Q: What surface of the endoribonuclease YbeY does this minibinder cover?

Target: MNKYSVKLDLFKNKDSRIPSKKHFKNLVQIISNIQKKSIFVSIKCVKKIEMIRLNKLYRNINKETNILAFPFKGPIVNQELKNFVGDLAICYETVIQEAIQGNKSILYHFSHIIIHGILHLIGFDHLNNSSAKKMESLERKILLILD

Starting binder: MEEIVKKFSEIVEKAENGEGDVKDLIKELKALIEEAKKLLAKMPGMPEGITVEEFKDKLYNGFDNLKLLYSHIFASYLYGVILNMEALLKILEQ

Folding the sequences together gives this model.
């Protein structure tokens, strides 16, 4: 029984290699159940050119990256934003290239990157060895449940 | 944008704790909402003079998949902050 609600705003291109909304929502539900916390997240799948522009505008870095996470840290008062944790921008072209180059399933690699991004939005980090190991352990647990 | 979120958080904390004069909190919040609306209108890729209502409409009904705005994520973030500030204002003015 899903005790914790999830909401996903997903903006993606029609590329068939991008996972389904159902798949992304299942990832959010798994994390929500483990964290015992309802989660509302926005995910935007973008092309390389869009990611370069986003990264330059807000980090002053003139190159793409596989994912950017934007935690929502303000107070939540409006009920339409209940449980909102923030936004992920994922460069689907870069993720697909990484999967091919690393001989990984595209679906598996997408799942790993999205899990990583969601964990960042809800407050996990990898700033030291201890937090990095905790985050990586949780990522592995979530990926095993997904299988 | 971090400054706006910090000021809003302080107003929320005061309101929750019963600190300060409600009229002063309302005045601060209204000024902060106007500051945030001006910032949203000046973000890169925004149509000149866009109102919050026009942005809401574009976000949900007509922004050409949001990728026409280079920084739509930050604009959406700031819009979310404005929505929360306006909700608090409504509560305080009751």
């Amino acid at each position: 029984m899903n005790k914790y609600s999830v909401k996903l705003d997903l903006f993606k291109n029609k590329d068939s290699r991008i996972p389904s909304k159902k798949h992304f929502k299942n990832l959010v539900q798994i994390i929500s159940n483990i964290q015992k916390k309802s989660i509302f997240v926005s995910i935007k799948c973008v092309k390389k050119i869009e990611m370069i522009r986003l990264n330059k505008l807000y980090r002053n870095i003139n190159k793409e990256t596989n994912i950017l996470a934007f935690p929502f840290k303000g107070p939540i008062v409006n009920q339409e934003l209940k449980n909102f944790v923030g936004d992920l921008a994922i460069c689907y072209e870069t993720v697909i290239q990484e999967a091919i180059q690393g001989n990984k399933s595209i679906l598996y690699h997408f799942s790993h990157i999205i899990i990583h991004g969601i964990l960042h939005l809800i407050g996990f980090d990898h700033l030291n060895n201890s937090s990095a190991k905790k985050m990586e352990s949780l990522e592995r647990k979530i990926l095993l449940i997904l299988d | 944008m971090e400054e706006i979120v910090k000021k809003f958080s302080e107003i929320v904390e005061k309101a929750e704790n019963g600190e300060g004069d409600v009229k002063d909190l309302i005045k601060e919040l209204k000024a902060l909402i106007e500051e945030a609306k001006k910032l949203l209108a000046k973000m890169p890729g925004m149509p000149e003079g866009i109102t919050v209502e026009e942005f809401k409409d574009k976000l949900y009904n007509g922004f050409d998949n949001l990728k026409l705005l280079y920084s739509h994520i930050f604009a959406s973030y700031l819009y979310g902050v404005i929505l929360n500030m306006e909700a608090l204002l409504k509560i305080l003015e009751q």

A: It covers the target loop from F70 to L81, strand residue K44, and a helix bearing R53, L54 and Y58. The binder uses mainly helix 5, with helix 1 resting against target P75. All structures and effects here come from computation, with nothing measured in the laboratory.

Q: What does P44→I do to the binder? This loop proline has no lasting target contact.

A: The predicted effect is neutral. Isoleucine makes no lasting contact either, so the starting design remains the incumbent, the best so far and the basis for the next mutant.

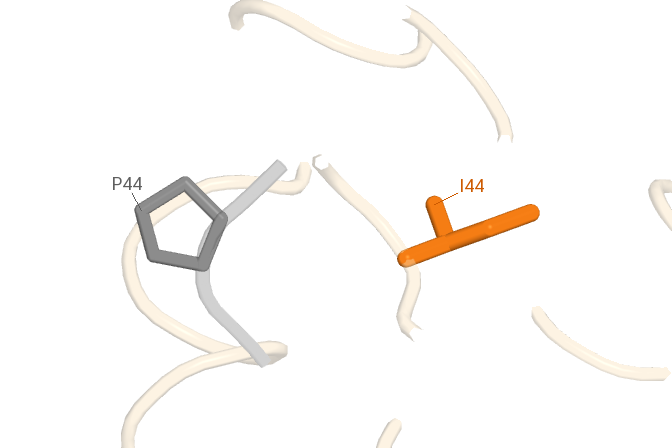
P44→I, with the old side chain gray and the new one orange; target residues, blue in close-ups, are too distant to appear. Throughout, dashed lines are the polar contacts of just the one model drawn; the text goes by what most predictions agree on, which may be fewer bonds.

Q: What about I73→M + F74→V in helix 5? I73 lies against target L54 and F70, and F74 against target Y58 and F70.

A: The pair is predicted to diminish binding and is dropped. The mutant cannot be placed reliably on the target. Its fit to this hydrophobic patch may suffer, but neither replacement can be singled out.

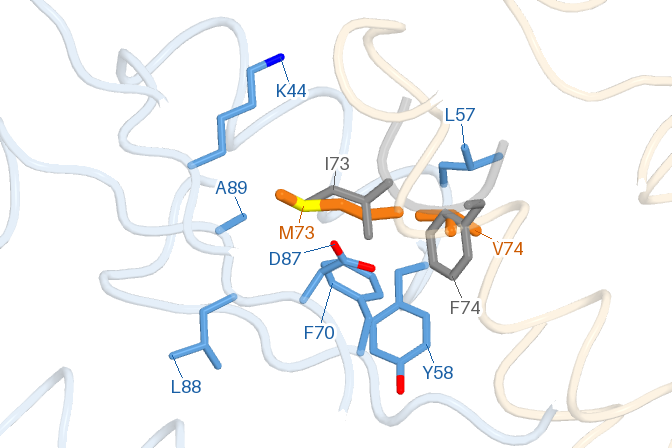
I73→M + F74→V with target K44, Y58 and F70.

Q: G80, also in helix 5, only grazes target F72 and L81. How does G80→R fare?

A: It brings a large predicted gain and becomes the incumbent. Arginine forms salt bridges with target D9 and D87 and lies against target F72, L81 and F84. It probably suits the site because its aliphatic stem fills hydrophobic space that glycine leaves empty, while its charged tip reaches the acids.

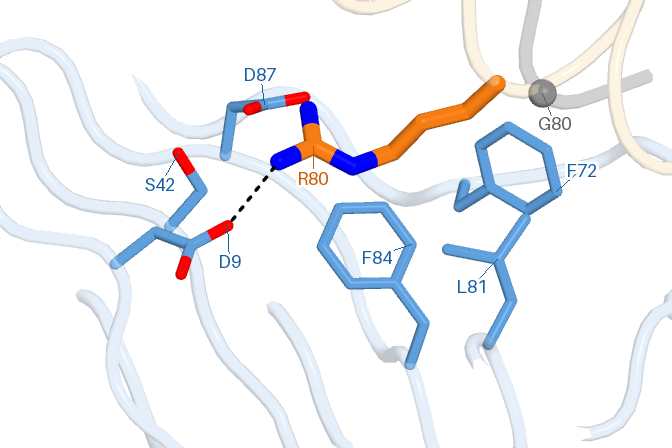
G80→R with target D9, F72, L81, F84 and D87.

Q: And N84→T? This helix 5 asparagine hydrogen-bonds to the backbone of target P75, V77 and N78 and touches I76.

A: It is predicted to destabilize the complex severely, and no dependable binding mode emerges. Asparagine's amide both donates and accepts hydrogen bonds, and the shorter, branched threonine probably cannot reproduce that network. N84 stays.

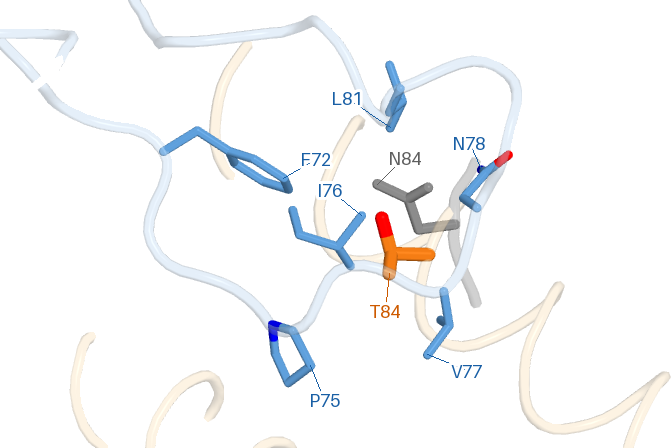
N84→T with the target loop from P75 to N78.

Q: F8 in helix 1 rests on target P75, and L88 in helix 5 on target V77. What follows from F8→Q + L88→F?

A: A large predicted loss, so both are discarded. Q8 only brushes target G74 and P75, F88 hardly reaches V77, and binder S9 loses P75. A looser hydrophobic grip on the loop is the likely cause, though the blame cannot be divided.

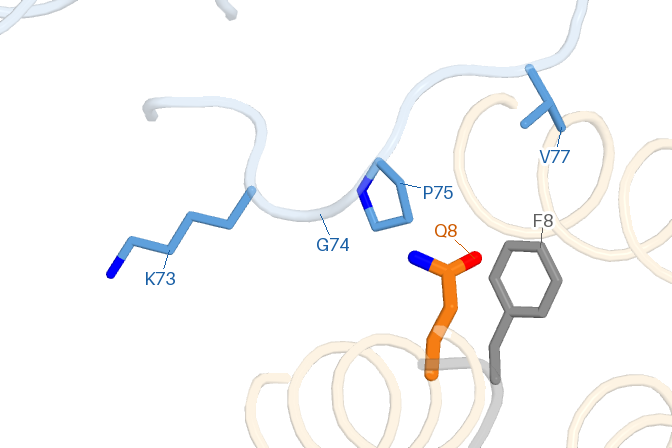
F8→Q with target K73, G74, P75 and V77.

Q: What happens with L69→D, at a loop position without a stable target contact?

A: Predicted binding is about the same, and L69 stays. Aspartate forms a salt bridge with target R53, touches E50 and makes a backbone hydrogen bond to K44. However, binder K56 and D64 lose their salt bridges to target E80 and K14, so the changes may cancel.

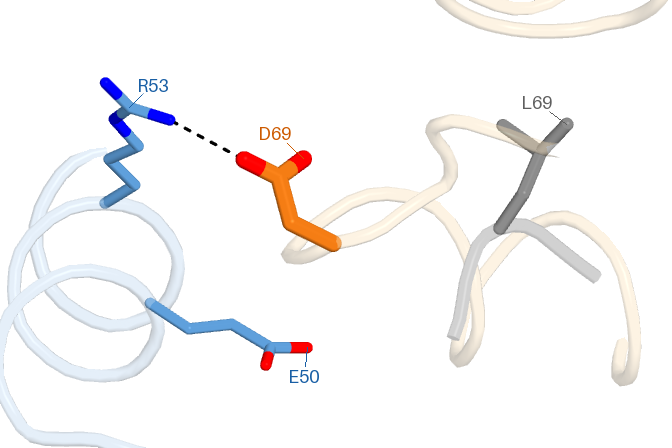
L69→D with target E50 and R53.

Q: How about K67→E + F74→P? K67 in helix 4 has no persistent contact, while F74 now lies against target L54, L57 and F70.

A: The pair is expected to enhance affinity, and this mutant becomes the incumbent. E67 stays clear of the target and P74 only skims target Y58, but binder Y60 and F63 gain contact with target F11, and F63 with K44 too. Proline is often tolerated near the start of a helix and might help reseat the binder, but neither replacement can be credited alone.

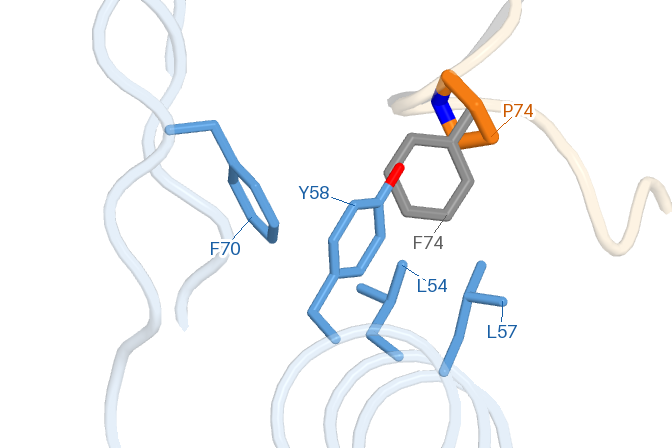
F74→P with target L54, L57, Y58 and F70.

Q: Y77 in helix 5 contacts target F72 and hydrogen-bonds to the K73 backbone, while R80 bridges target D9 and D87. What does Y77→W + R80→V do?

A: The predicted effect is strongly negative, and the incumbent stands. The binder shifts, W77 bonds to the backbone of target P71 instead, and binder Y60 loses target D9 and F11. V80 still touches target F72 and F84 but cannot form salt bridges. That plausibly matters, although tryptophan may contribute too.

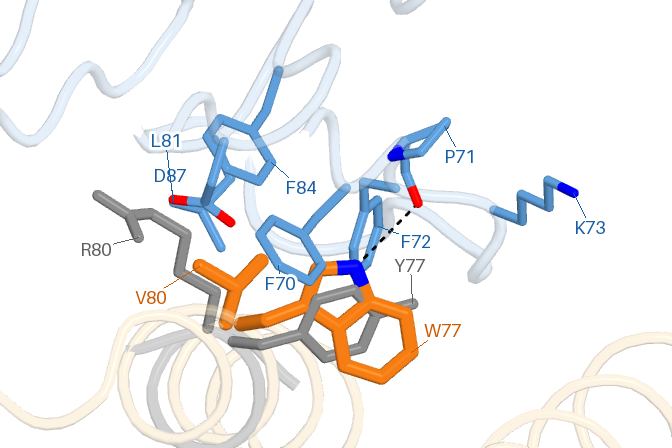
Y77→W + R80→V with target P71, F72, K73, F84 and D87.

Q: And L66→E in helix 4, where leucine makes no consistent target contact?

A: Predicted affinity is essentially unchanged. Glutamate finds no partner on the target either, and L66 is retained.

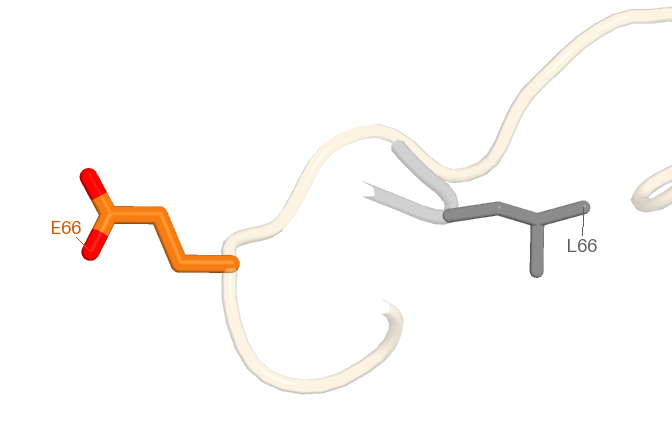
L66→E, with no target residue near enough to draw.

Q: Loop residue S71 also lacks a steady contact at this point. What about S71→I?

A: It is expected to reduce affinity and is set aside. Isoleucine makes no steady contact, so the contacts do not explain the result.

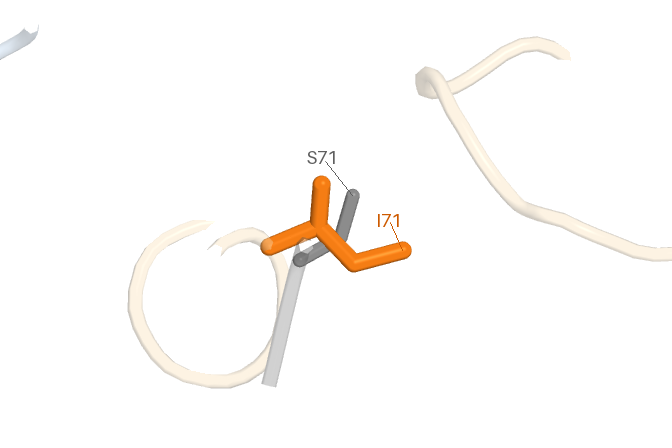
S71→I, with no target residue within drawing range.

Q: I73 now nestles among target K44, L54, F70 and A89. How does I73→L do?

A: It gives a predicted loss. Leucine keeps target K44 and L54 but trades F70 and A89 for D87. The two side chains are the same size, so the branching pattern seems to matter. I73 stays.

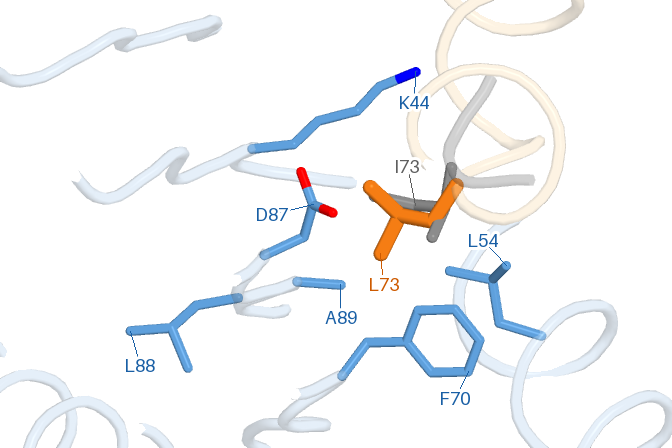
I73→L with target K44, L54, F70, D87 and A89.

Q: And I73→T, among those same neighbors?

A: This is also predicted to diminish binding. Threonine touches only target F70 and D87. It branches like isoleucine but is smaller and more polar, suggesting that the pocket needs hydrophobic bulk as well as shape. It is not adopted.

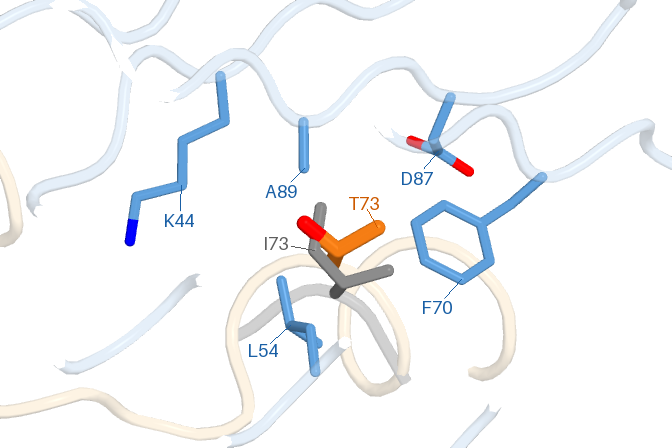
I73→T with target K44, L54, F70, D87 and A89.

Q: V5 in helix 1 lightly touches target K73 and G74. What comes of V5→W?

A: A large predicted loss, so V5 remains. Tryptophan presses against target K73, G74 and P75, but binder Y77 loses its hydrogen bond to K73, and binder F63 leaves target K44. The bulky ring may disturb how the loop sits against the binder.

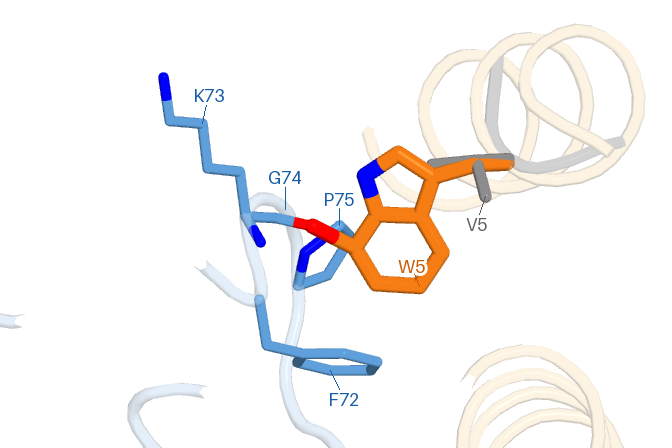
V5→W with the target loop from F72 to P75.

Q: What about S76→D in helix 5? The serine just brushes target D87.

A: The predicted effect is negative, and serine is kept. Aspartate gains a salt bridge with target K44 but sits near the like-charged D87, while binder R80 ends up close to the positive K44. These repulsions probably outweigh the new pairing.

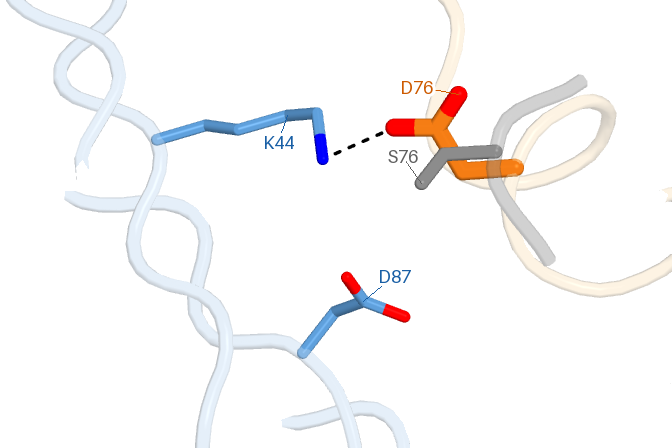
S76→D with target K44 and D87.

Q: How does I73→Y + Y77→V fare, given I73's pocket at target L54 and F70 and Y77's hold on target F72 and K73?

A: It is predicted to destabilize the complex greatly and is rejected. Y73 touches target Y58, F70 and D87, with a backbone hydrogen bond to Y58, but gives up K44, L54 and A89. V77 keeps target F72 without the bond to K73. Either change could be responsible.

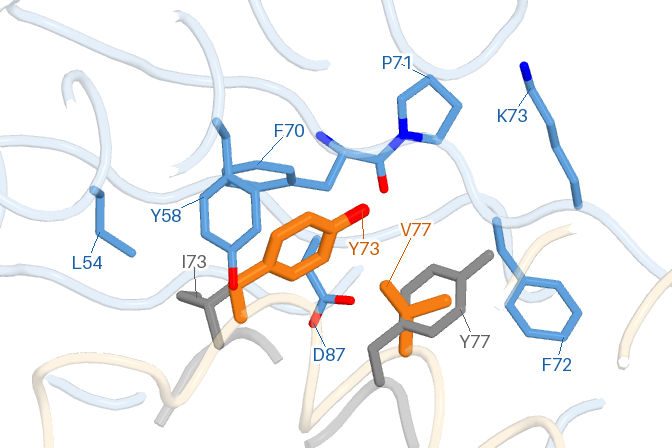
I73→Y + Y77→V with target Y58, F70, F72, K73 and D87.

Q: And V5→I + L88→I? V5 skims target K73 and G74, and L88 leans on target V77.

A: The pair is expected to reduce affinity sharply, so the incumbent holds. I5 still grazes target K73 and I88 still meets V77, yet binder R80 loses its salt bridge to target D87, and binder F63 leaves target F11 and K44. Small shape changes may unsettle distant contacts, but the local ones offer little explanation.

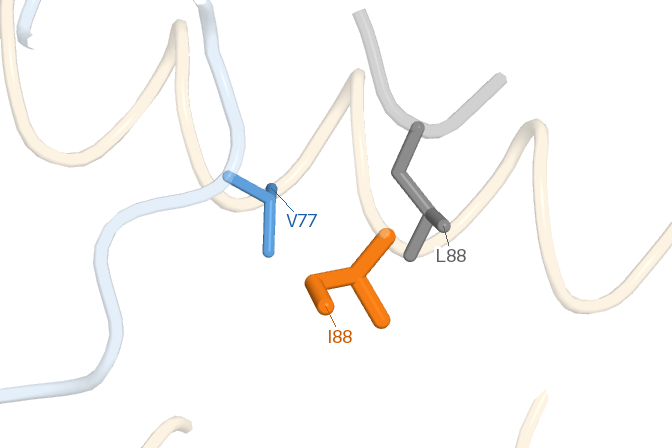
L88→I with target V77.

Q: L83 in helix 5 lies against target L81. What does L83→Q do?

A: It brings a predicted loss and is not kept. Glutamine retains target L81 and adds a backbone hydrogen bond to N78, but binder R80 loses its bridge to target D87, and binder L88 loses target V77. A nonpolar side chain probably seats the helix better here.

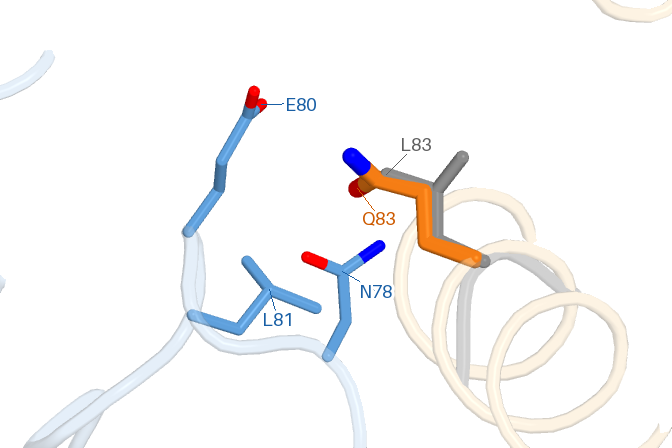
L83→Q with target N78, E80 and L81.

Q: Which design is best overall?

A: The one carrying G80→R + K67→E + F74→P. It has a confidently modelled interface and a large predicted gain over the start.

Final binder: MEEIVKKFSEIVEKAENGEGDVKDLIKELKALIEEAKKLLAKMPGMPEGITVEEFKDKLYNGFDNLELLYSHIPASYLYRVILNMEALLKILEQ

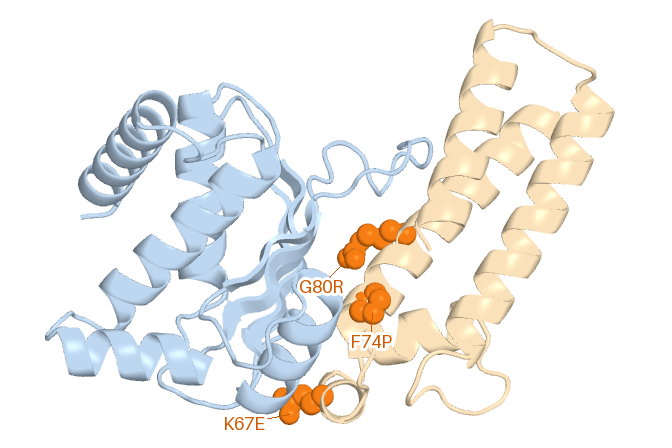
The final complex, with the target pale blue, the binder pale orange and side chains that differ from the start as orange spheres.

Q: What does this target want from a binder?

A: The predictions favor an interface built on helix 5. They favor arginine at 80 to span target F72, L81 and F84 and reach D9 and D87, asparagine at 84 to bond to the loop backbone, and isoleucine at 73 for the pocket by target L54 and F70. Leucine at 83 suits target L81.

Keeping Y77 against target F72 and K73, F8 on target P75 and L88 on target V77 also looks favorable, though these are only replaced in pairs. E67 and P74 are supported only together, in a design where binder Y60 and F63 cover target F11.

The predictions argue against great bulk at binder position 5, an acid at 76 beside target D87, and isoleucine at 71. Extra contacts are not enough in themselves, since added salt bridges and hydrogen bonds can come at the expense of existing ones.